# Shaping a minibinder against a U2A'/phosphoprotein 32 family protein

The starting design is an 85-residue minibinder modelled against a U2A'/phosphoprotein 32 family A C-terminal domain-containing protein from Aphanomyces astaci, possibly a single domain of it.

Target: MSSDDEDAGSDNGGDDKQSSLLKAFFSKYEVDVDDDDDEAVEEIDLSEKQLTKVPGELCVIPQLQESLRTLCLEKNQLKGLPDAIGLLHNLHELYLRENELESLPAALAKLTHLDSLYLEDNALSESGFPNEMHALARLKGLCLQRNKLTVASIPSKSLHPSRPVVI

Starting design: MSEEEILALPPPGGEFLVISPEIIERLKNGEEIEVENLPEEYKKSAYLAGNLEDGVAIILLPNGVLKAYKNVSEKEAIRILRELS

Predicted complex (target, then binder):
Amino acid sequence: MSSDDEDAGSDNGGDDKQSSLLKAFFSKYEVDVDDDDDEAVEEIDLSEKQLTKVPGELCVIPQLQESLRTLCLEKNQLKGLPDAIGLLHNLHELYLRENELESLPAALAKLTHLDSLYLEDNALSESGFPNEMHALARLKGLCLQRNKLTVASIPSKSLHPSRPVVI
Amino acid sequence: MSEEEILALPPPGGEFLVISPEIIERLKNGEEIEVENLPEEYKKSAYLAGNLEDGVAIILLPNGVLKAYKNVSEKEAIRILRELS
């Protein structure tokens, strides 16, 4: 009997398959979790994993879409985020410091619970910010130090009386 | 030799603040500095405007004033922000 037949034989195969996918993901990326714990996974630390892309599995496992609150991707080699990041709709904190990000996807705006976004030490310029980010109504922390922003590009857009510029 | 800091205010405004080295030093020395022409929507909550090196968080207080919090991690800065909001 092939392994494919086992996957086809369960009416609850979605839940069993999703649990197997989650465990495979944790093993593949060496994520420290307690497999015997019944608690939902709310935090995943993928820092310093030499990632060039966000793992596609992360964003499409329904258990994580529902439970994940904090995602740390610091100190990798990411040049962008996939549109699928918006499927993690319950995220509150997203740590992206020390990557190679050049832009953010419009789909980031789907993270309507996001309150903290850490983007220090990347390669973001003004053009790397989608207009859709205005939809992030809960965002209270947005950290952009040490990116590609320049004073020359900022003053031309920030001199309007309704846009404060602190000297 | 100017080492200006560019900080972002989150939505609703999405504006950038340019803060001179002199202002940064005053903040690090404990001075609270009012932001002129701050839209009223920014006066209803605290906002994390940025993290500087060496564990300094710059928080925009609900009254429209910038304050530096020294020796704080990113997670501690968020805890402070939530307590202020």

The binder's N-terminal segment, from Ile6 to Pro11, lies along a largely nonpolar stretch of the target that includes Leu139, Leu142, Leu144 and Ile154. Binder strand 3 runs beside target Lys140 to Gln145, with a backbone hydrogen bond from its Leu48 to Lys140. Binder helix 2 covers target Tyr95 and Tyr118 and the charged residues around them.

All structures and binding effects here are computed, and experiments would be needed to confirm them. Substitutions are always in the binder, and each design is built on and compared with the current lead, initially the starting design.

## Nonpolar patches and helix 2

Phe16Gln replaces a strand 2 ring that rests against target Ile154. Predicted binding is reduced, and the model finds no reliable placement for the binder. A polar amide is probably a poor substitute for an aromatic ring on this hydrophobic surface.

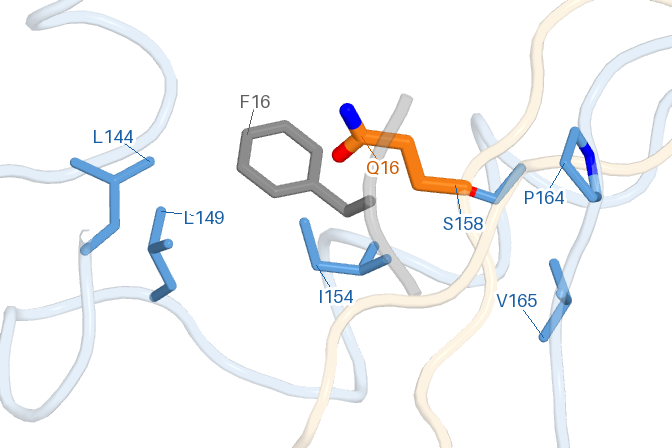
Phe16Gln laid onto the earlier pose near target Leu149, Ile154 and Val165, with the old side chain gray, the new one orange and target residues blue. These views use one predicted model apiece and draw its polar contacts as dashes; the discussion ignores those that don't recur across predictions.

In Glu4Phe/Glu74Ala, binder Glu4 only grazes target Val151. Binder Glu74 lies against target Tyr95 and forms a salt bridge with Arg97, but also sits near the target's own Glu74. The pair is computed to be unfavorable. The binding mode becomes uncertain, and neither substitution can be blamed individually.

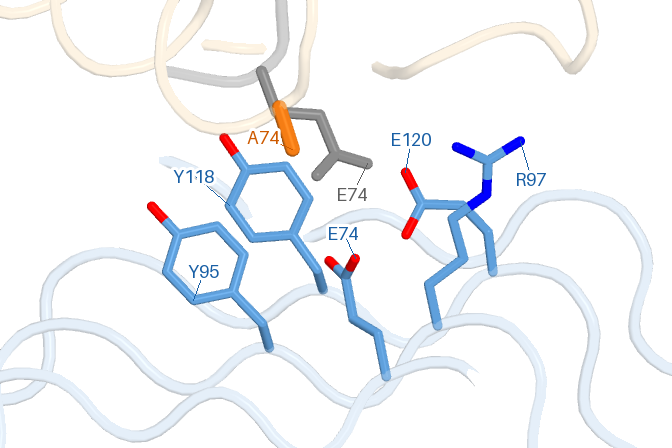
Glu74Ala beside target Glu74, Tyr95, Arg97, Tyr118 and Glu120.

Pro10Leu/Leu17Phe changes a proline nestled against target Leu139 through Leu142 and a leucine with no persistent target contact. Predicted binding is weaker, with no dependable pose. Losing proline's compact, rigid ring may disturb the loop's fit, although Phe17 could also contribute.

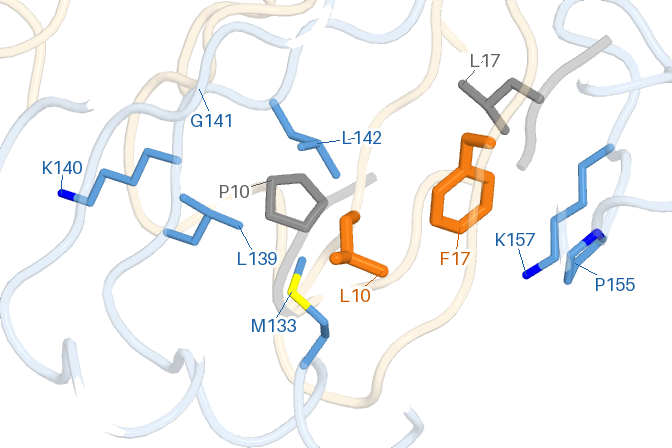
Pro10Leu/Leu17Phe with target Met133, Leu139 to Leu142, Pro155 and Lys157.

Leu81Glu puts an acid where a helix 2 leucine leans on target Lys140. The result is a predicted loss, and the complex is no longer modelled with confidence. Opposite charges might seem a natural match, but lysine also has a long hydrocarbon stem, which leucine probably covers better.

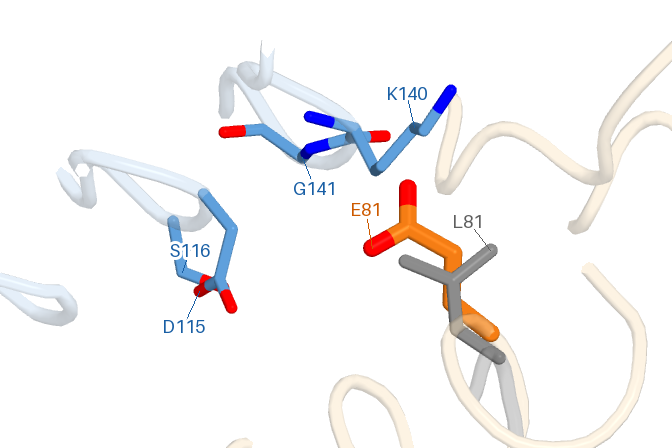
Leu81Glu laid onto the earlier pose near target Asp115, Ser116, Lys140 and Gly141.

## Strand 3 and the outer loops

Asn51Thr alters a strand 3 residue that hydrogen bonds to target Glu120 and, through the backbone, to Gln145. Predicted binding is essentially unchanged, so the current lead stays. Thr51 keeps the backbone bond and loses the one to Glu120, suggesting that the latter adds little.

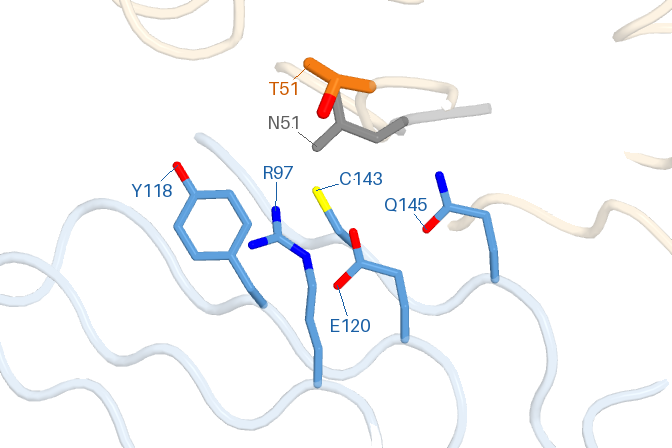
Asn51Thr near target Glu120, Cys143 and Gln145.

Pro12Ala/Ile23Val/Leu38Tyr combines changes at a proline that brushes target His134, an isoleucine in contact with target Ile167, and a leucine with no regular partner on the target. This design is inferior by the score and has no well-defined pose. A looser loop, a smaller contact or a bulky tyrosine could each be responsible.

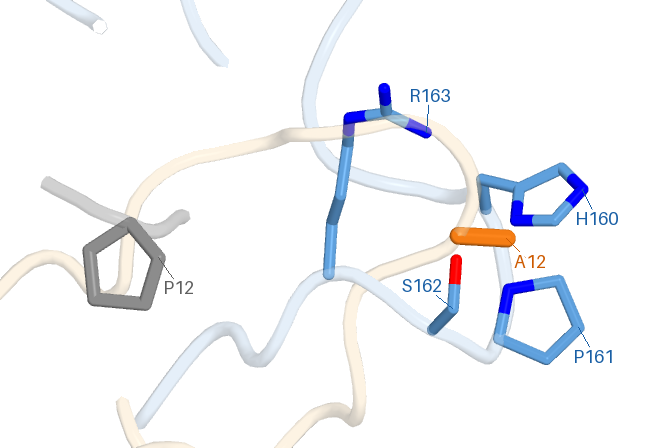
Pro12Ala laid onto the earlier pose, with target His160 to Arg163.

## Helix 2 and its neighbors

Ile78Ser exchanges a branched hydrocarbon lying against target Tyr118 for a small polar side chain. Predicted binding is improved, and this design becomes the current lead. Ser78 hydrogen bonds to target Tyr95, Ser116 and Tyr118. Binder Lys75 now reaches target Glu43 and Tyr95, while binder Arg82 gives up its salt bridge to Asp115. Tyrosines offer hydroxyl groups as well as rings, and serine probably satisfies them while letting the helix settle.

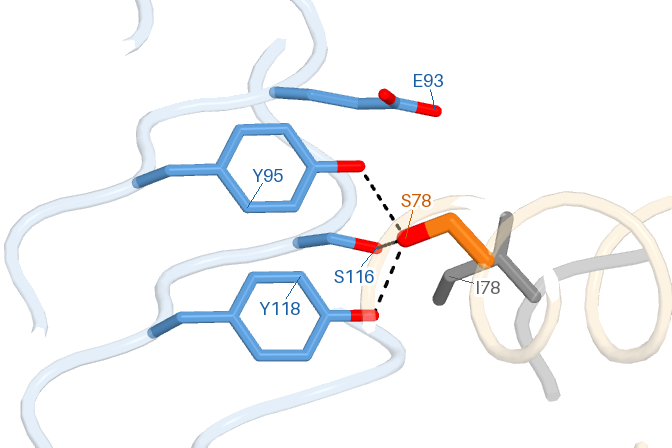
Ile78Ser among target Glu93, Tyr95, Ser116 and Tyr118.

Leu7Val/Leu81Phe/Arg82Glu involves a light touch on target Gln145, the packing against Lys140 and a salt bridge to Glu93, respectively. Together the substitutions give a predicted loss. Phe81 still meets target Lys140 and adds Gly141, but Glu82 faces the like charge of Glu93, and binder Ala8, Pro11 and Glu74 all shed contacts. Repulsion is a plausible cause, though it is not tested alone.

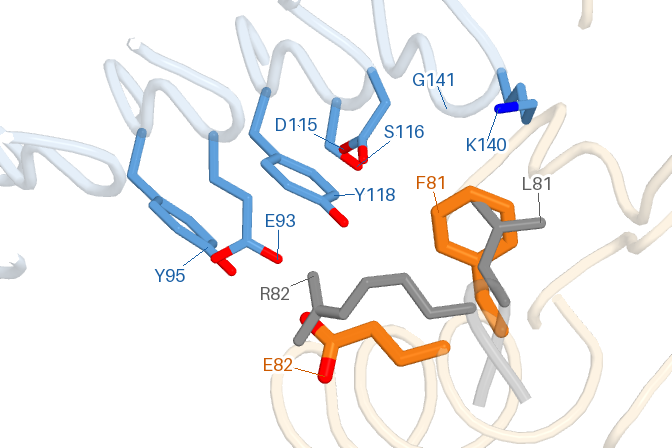
Leu81Phe/Arg82Glu near target Glu93, Asp115, Lys140 and Gly141.

Leu81Ala trims the side chain resting on target Lys140 to a methyl group. Predicted binding is weaker. Ala81 makes no lasting contact, and binder Ser78 loses its bond to target Tyr95, although binder Arg82 regains Asp115. Taken with the glutamate result, this suggests that position 81 needs both nonpolar character and reach.

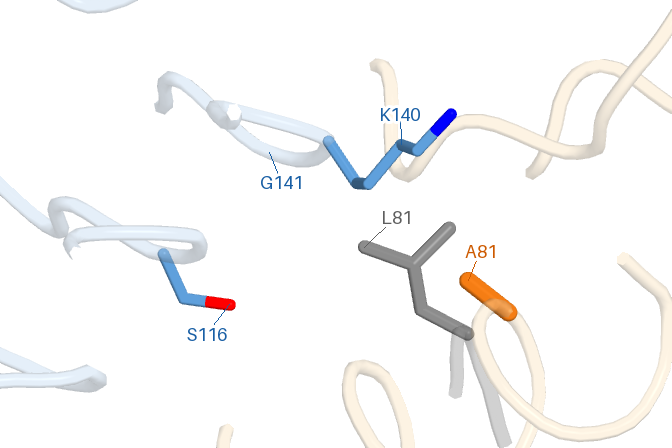
Leu81Ala with target Ser116, Lys140 and Gly141.

Gly50His adds a ring to strand 3 where glycine just skims target Cys143 and Gln145. Predicted binding is greatly reduced. His50 packs against and hydrogen bonds to Gln145, and binder Gly14 gains a backbone bond to target Ser162, but binder Pro10 loses contact with target Gly141. The ring may wedge the chains apart, so new contacts need not mean a better fit.

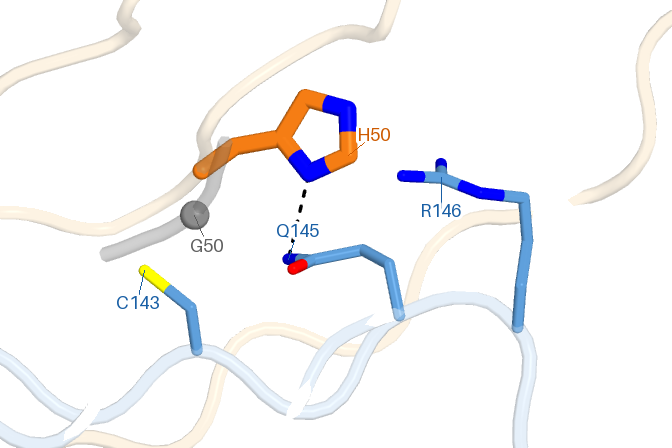
Gly50His beside target Cys143, Gln145 and Arg146.

Glu4Asp/Lys75Glu shortens the acid at the fringe of target Val151 and reverses the charge of a lysine that pairs with target Glu43 and lies on Tyr95. The combination is computed to be unfavorable. Neither new residue holds a target contact, and binder Leu48 and Glu74 also lose interactions. The broken salt bridge is the likelier explanation, but the two effects are not separated.

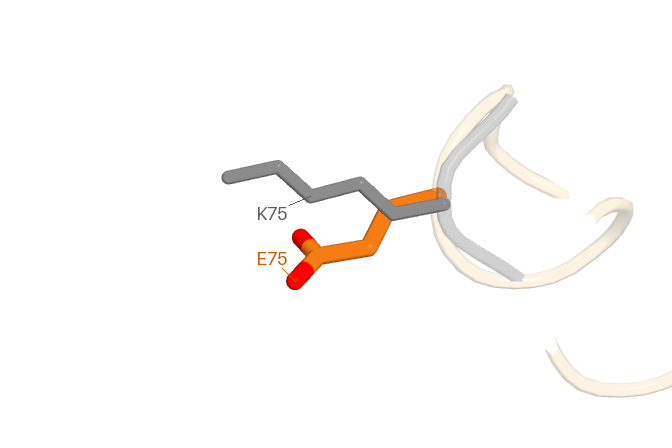
Lys75Glu with the old binder laid onto the new pose, and no target residue near enough to draw.

Glu15Pro/Glu74Ser removes two acids. In the current lead, binder Glu15 hydrogen bonds to target His160 and Ser162. Binder Glu74 contacts target Tyr95 and Tyr118 and pairs with Arg97, close to the acidic Glu74 and Glu120. There is a predicted gain, and both substitutions are carried forward. Pro15 only brushes target Arg163 and Val165, while Ser74 keeps the tyrosine packing and a backbone bond to Tyr118, shedding attraction and repulsion alike. A stiffer loop or relieved charge crowding might help, and this design alone cannot distinguish them.

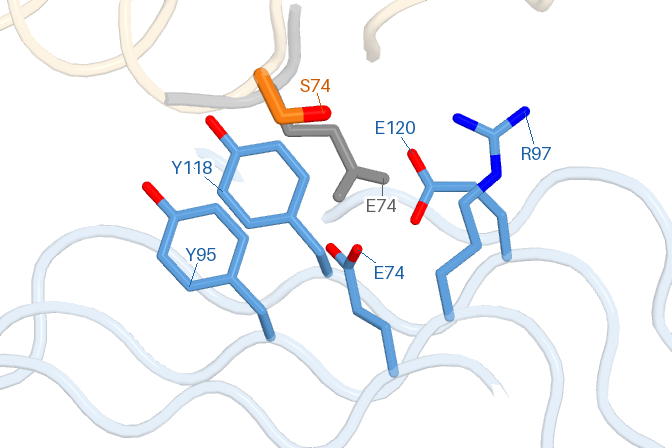
Glu74Ser among target Glu74, Tyr95, Arg97, Tyr118 and Glu120.

Leu52Arg/Leu81Ile/Arg82Lys changes a leucine marginally touching target Gln145, the leucine on Lys140 and the arginine paired with Glu93. Predicted binding is much weaker. Ile81 and Lys82 keep their partners, Arg52 makes a backbone bond to target Arg97, and binder Phe16 and Leu17 gain packing, while binder Ser74 loses its backbone bond to target Tyr118. These contacts do not readily explain so large a drop.

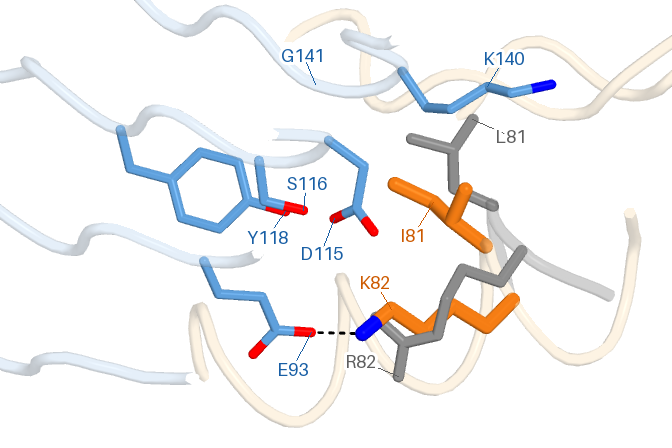
Leu81Ile/Arg82Lys near target Glu93, Asp115, Tyr118 and Lys140.

Ala77Gly removes a helix 2 methyl group that lightly touches target Tyr118. The design is inferior by the score. Gly77 has no consistent target contact, and its flexibility may also destabilize the helix that carries binder Ser74 and Ser78.

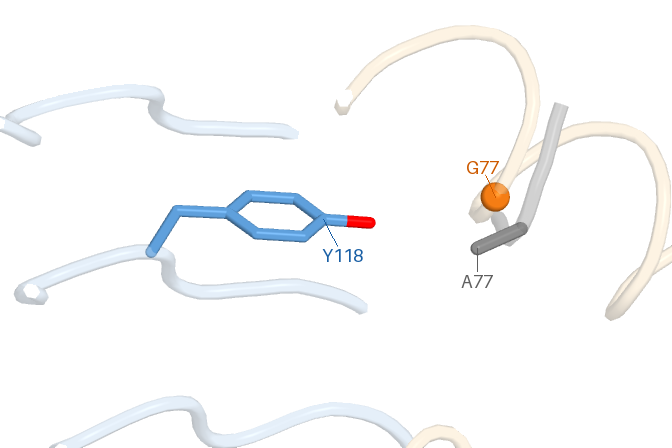
Ala77Gly beside target Tyr118.

## The rim of the interface

Leu38Ile reshapes a loop residue with no sustained target contact. Predicted binding stays about level, and the current lead is kept. Ile38 just reaches target Val165, apparently too lightly to matter.

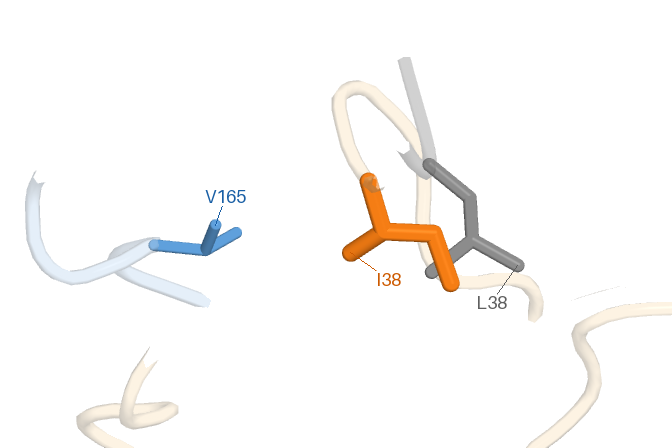
Leu38Ile near target Val165.

Ser74Glu restores the original acid in place of the serine lying against target Tyr95 and Tyr118. Predicted binding is roughly unchanged, and serine is retained. The salt bridge to target Arg97 returns, but so does the proximity to target Glu74 and Glu120, and these may cancel. Because this design keeps Pro15, it points to Glu15Pro as the main source of the earlier paired gain.

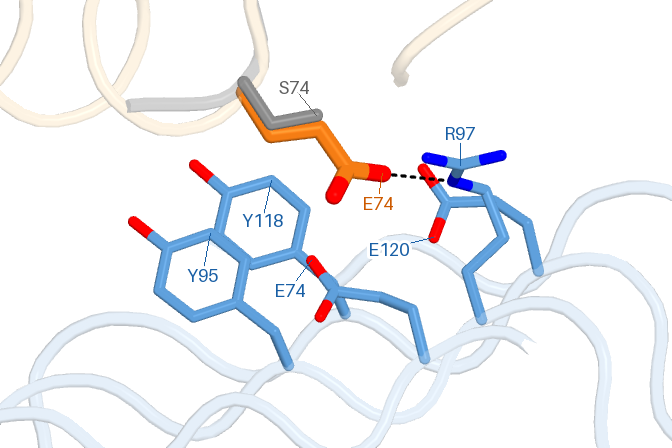
Ser74Glu with target Glu74, Tyr95, Arg97, Tyr118 and Glu120.

Gly13Asp/Ser85Asp introduces acids at a loop position and at the C-terminus, neither of which normally touches the target. Predicted binding is reduced. Asp85 forms a salt bridge with target Lys140 and Asp13 finds no partner, so the contacts leave the loss unexplained. One possibility is that the loop needs glycine's backbone freedom.

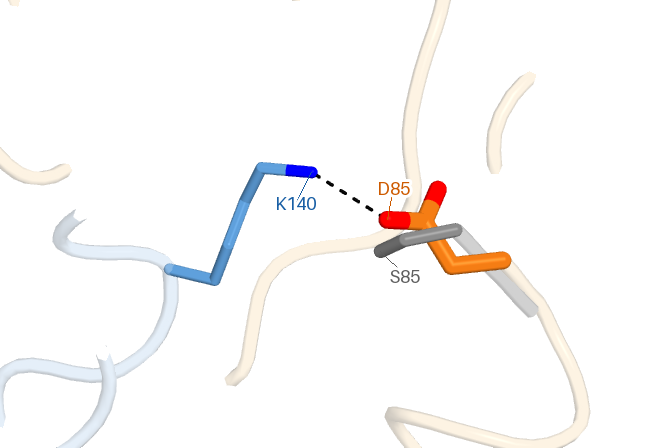
Ser85Asp beside target Lys140.

Glu36Gly/Leu38Ile/Ala49Val changes two loop residues without stable target contacts and a strand 3 alanine that grazes target Leu142 and Gln145. Predicted binding is stronger, and all three substitutions enter the current lead. The new residues make much the same contacts as the old, but binder Pro12 now rests against target Phe129. The benefit may be indirect, perhaps from valine's preference for strands or a relaxed loop. Leu38Ile was neutral alone, and the other two cannot be separated.

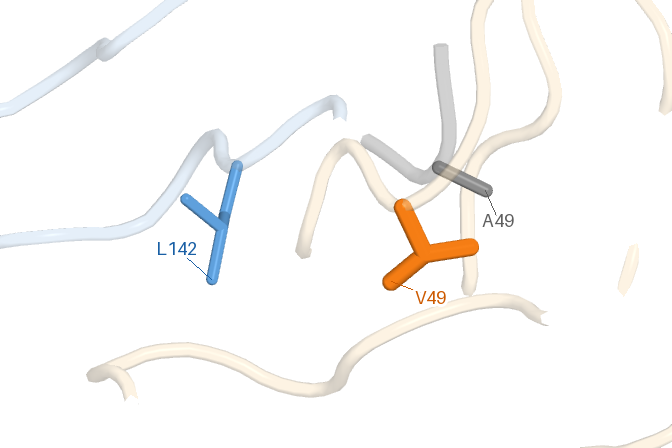
Ala49Val next to target Leu142.

## What the target asks of a binder

The best design overall carries Glu15Pro/Glu36Gly/Leu38Ile/Ala49Val/Glu74Ser/Ile78Ser. Its interface is modelled with confidence, and its predicted binding is far stronger than that of the starting design.

Final design: MSEEEILALPPPGGPFLVISPEIIERLKNGEEIEVGNIPEEYKKSAYLVGNLEDGVAIILLPNGVLKAYKNVSSKEASRILRELS

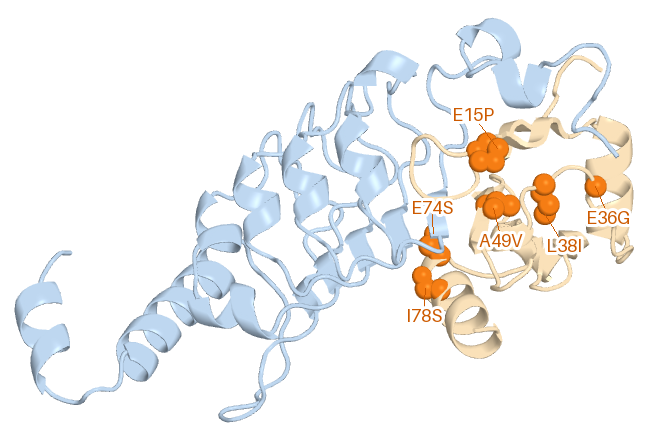
The final complex, with the target pale blue, the binder pale orange and side chains that differ from the start as orange spheres.

The predictions favor nonpolar cover for the target's surface from Phe129 to Ile167, supplied by binder Ile6, Ala8, Pro10 to Pro12, Phe16 to Val18, Ile23 and Val35. Within this group, the clearest evidence supports keeping Phe16 rather than a polar amide. Proline appears to suit the loop at position 15.

Along binder strand 3, the favored arrangement relies on backbone hydrogen bonds, from Leu48 to target Lys140 and Leu142 and from Asn51 to target Gln145 and Arg146. Position 50 is best left as glycine, whereas position 51 also accepts threonine.

On binder helix 2, the predictions favor serine at 78 to bond with target Tyr95 and Tyr118, alanine at 77, and leucine at 81 against target Lys140. Position 74 takes serine or glutamate. The favored designs also keep Lys75 and Arg82 opposite target Glu43 and Glu93, although the evidence there comes from combined substitutions. The changes to avoid, by these predictions, are bulk at 50, glycine at 77, a short or acidic side chain at 81, and probably acids at 75 and 82.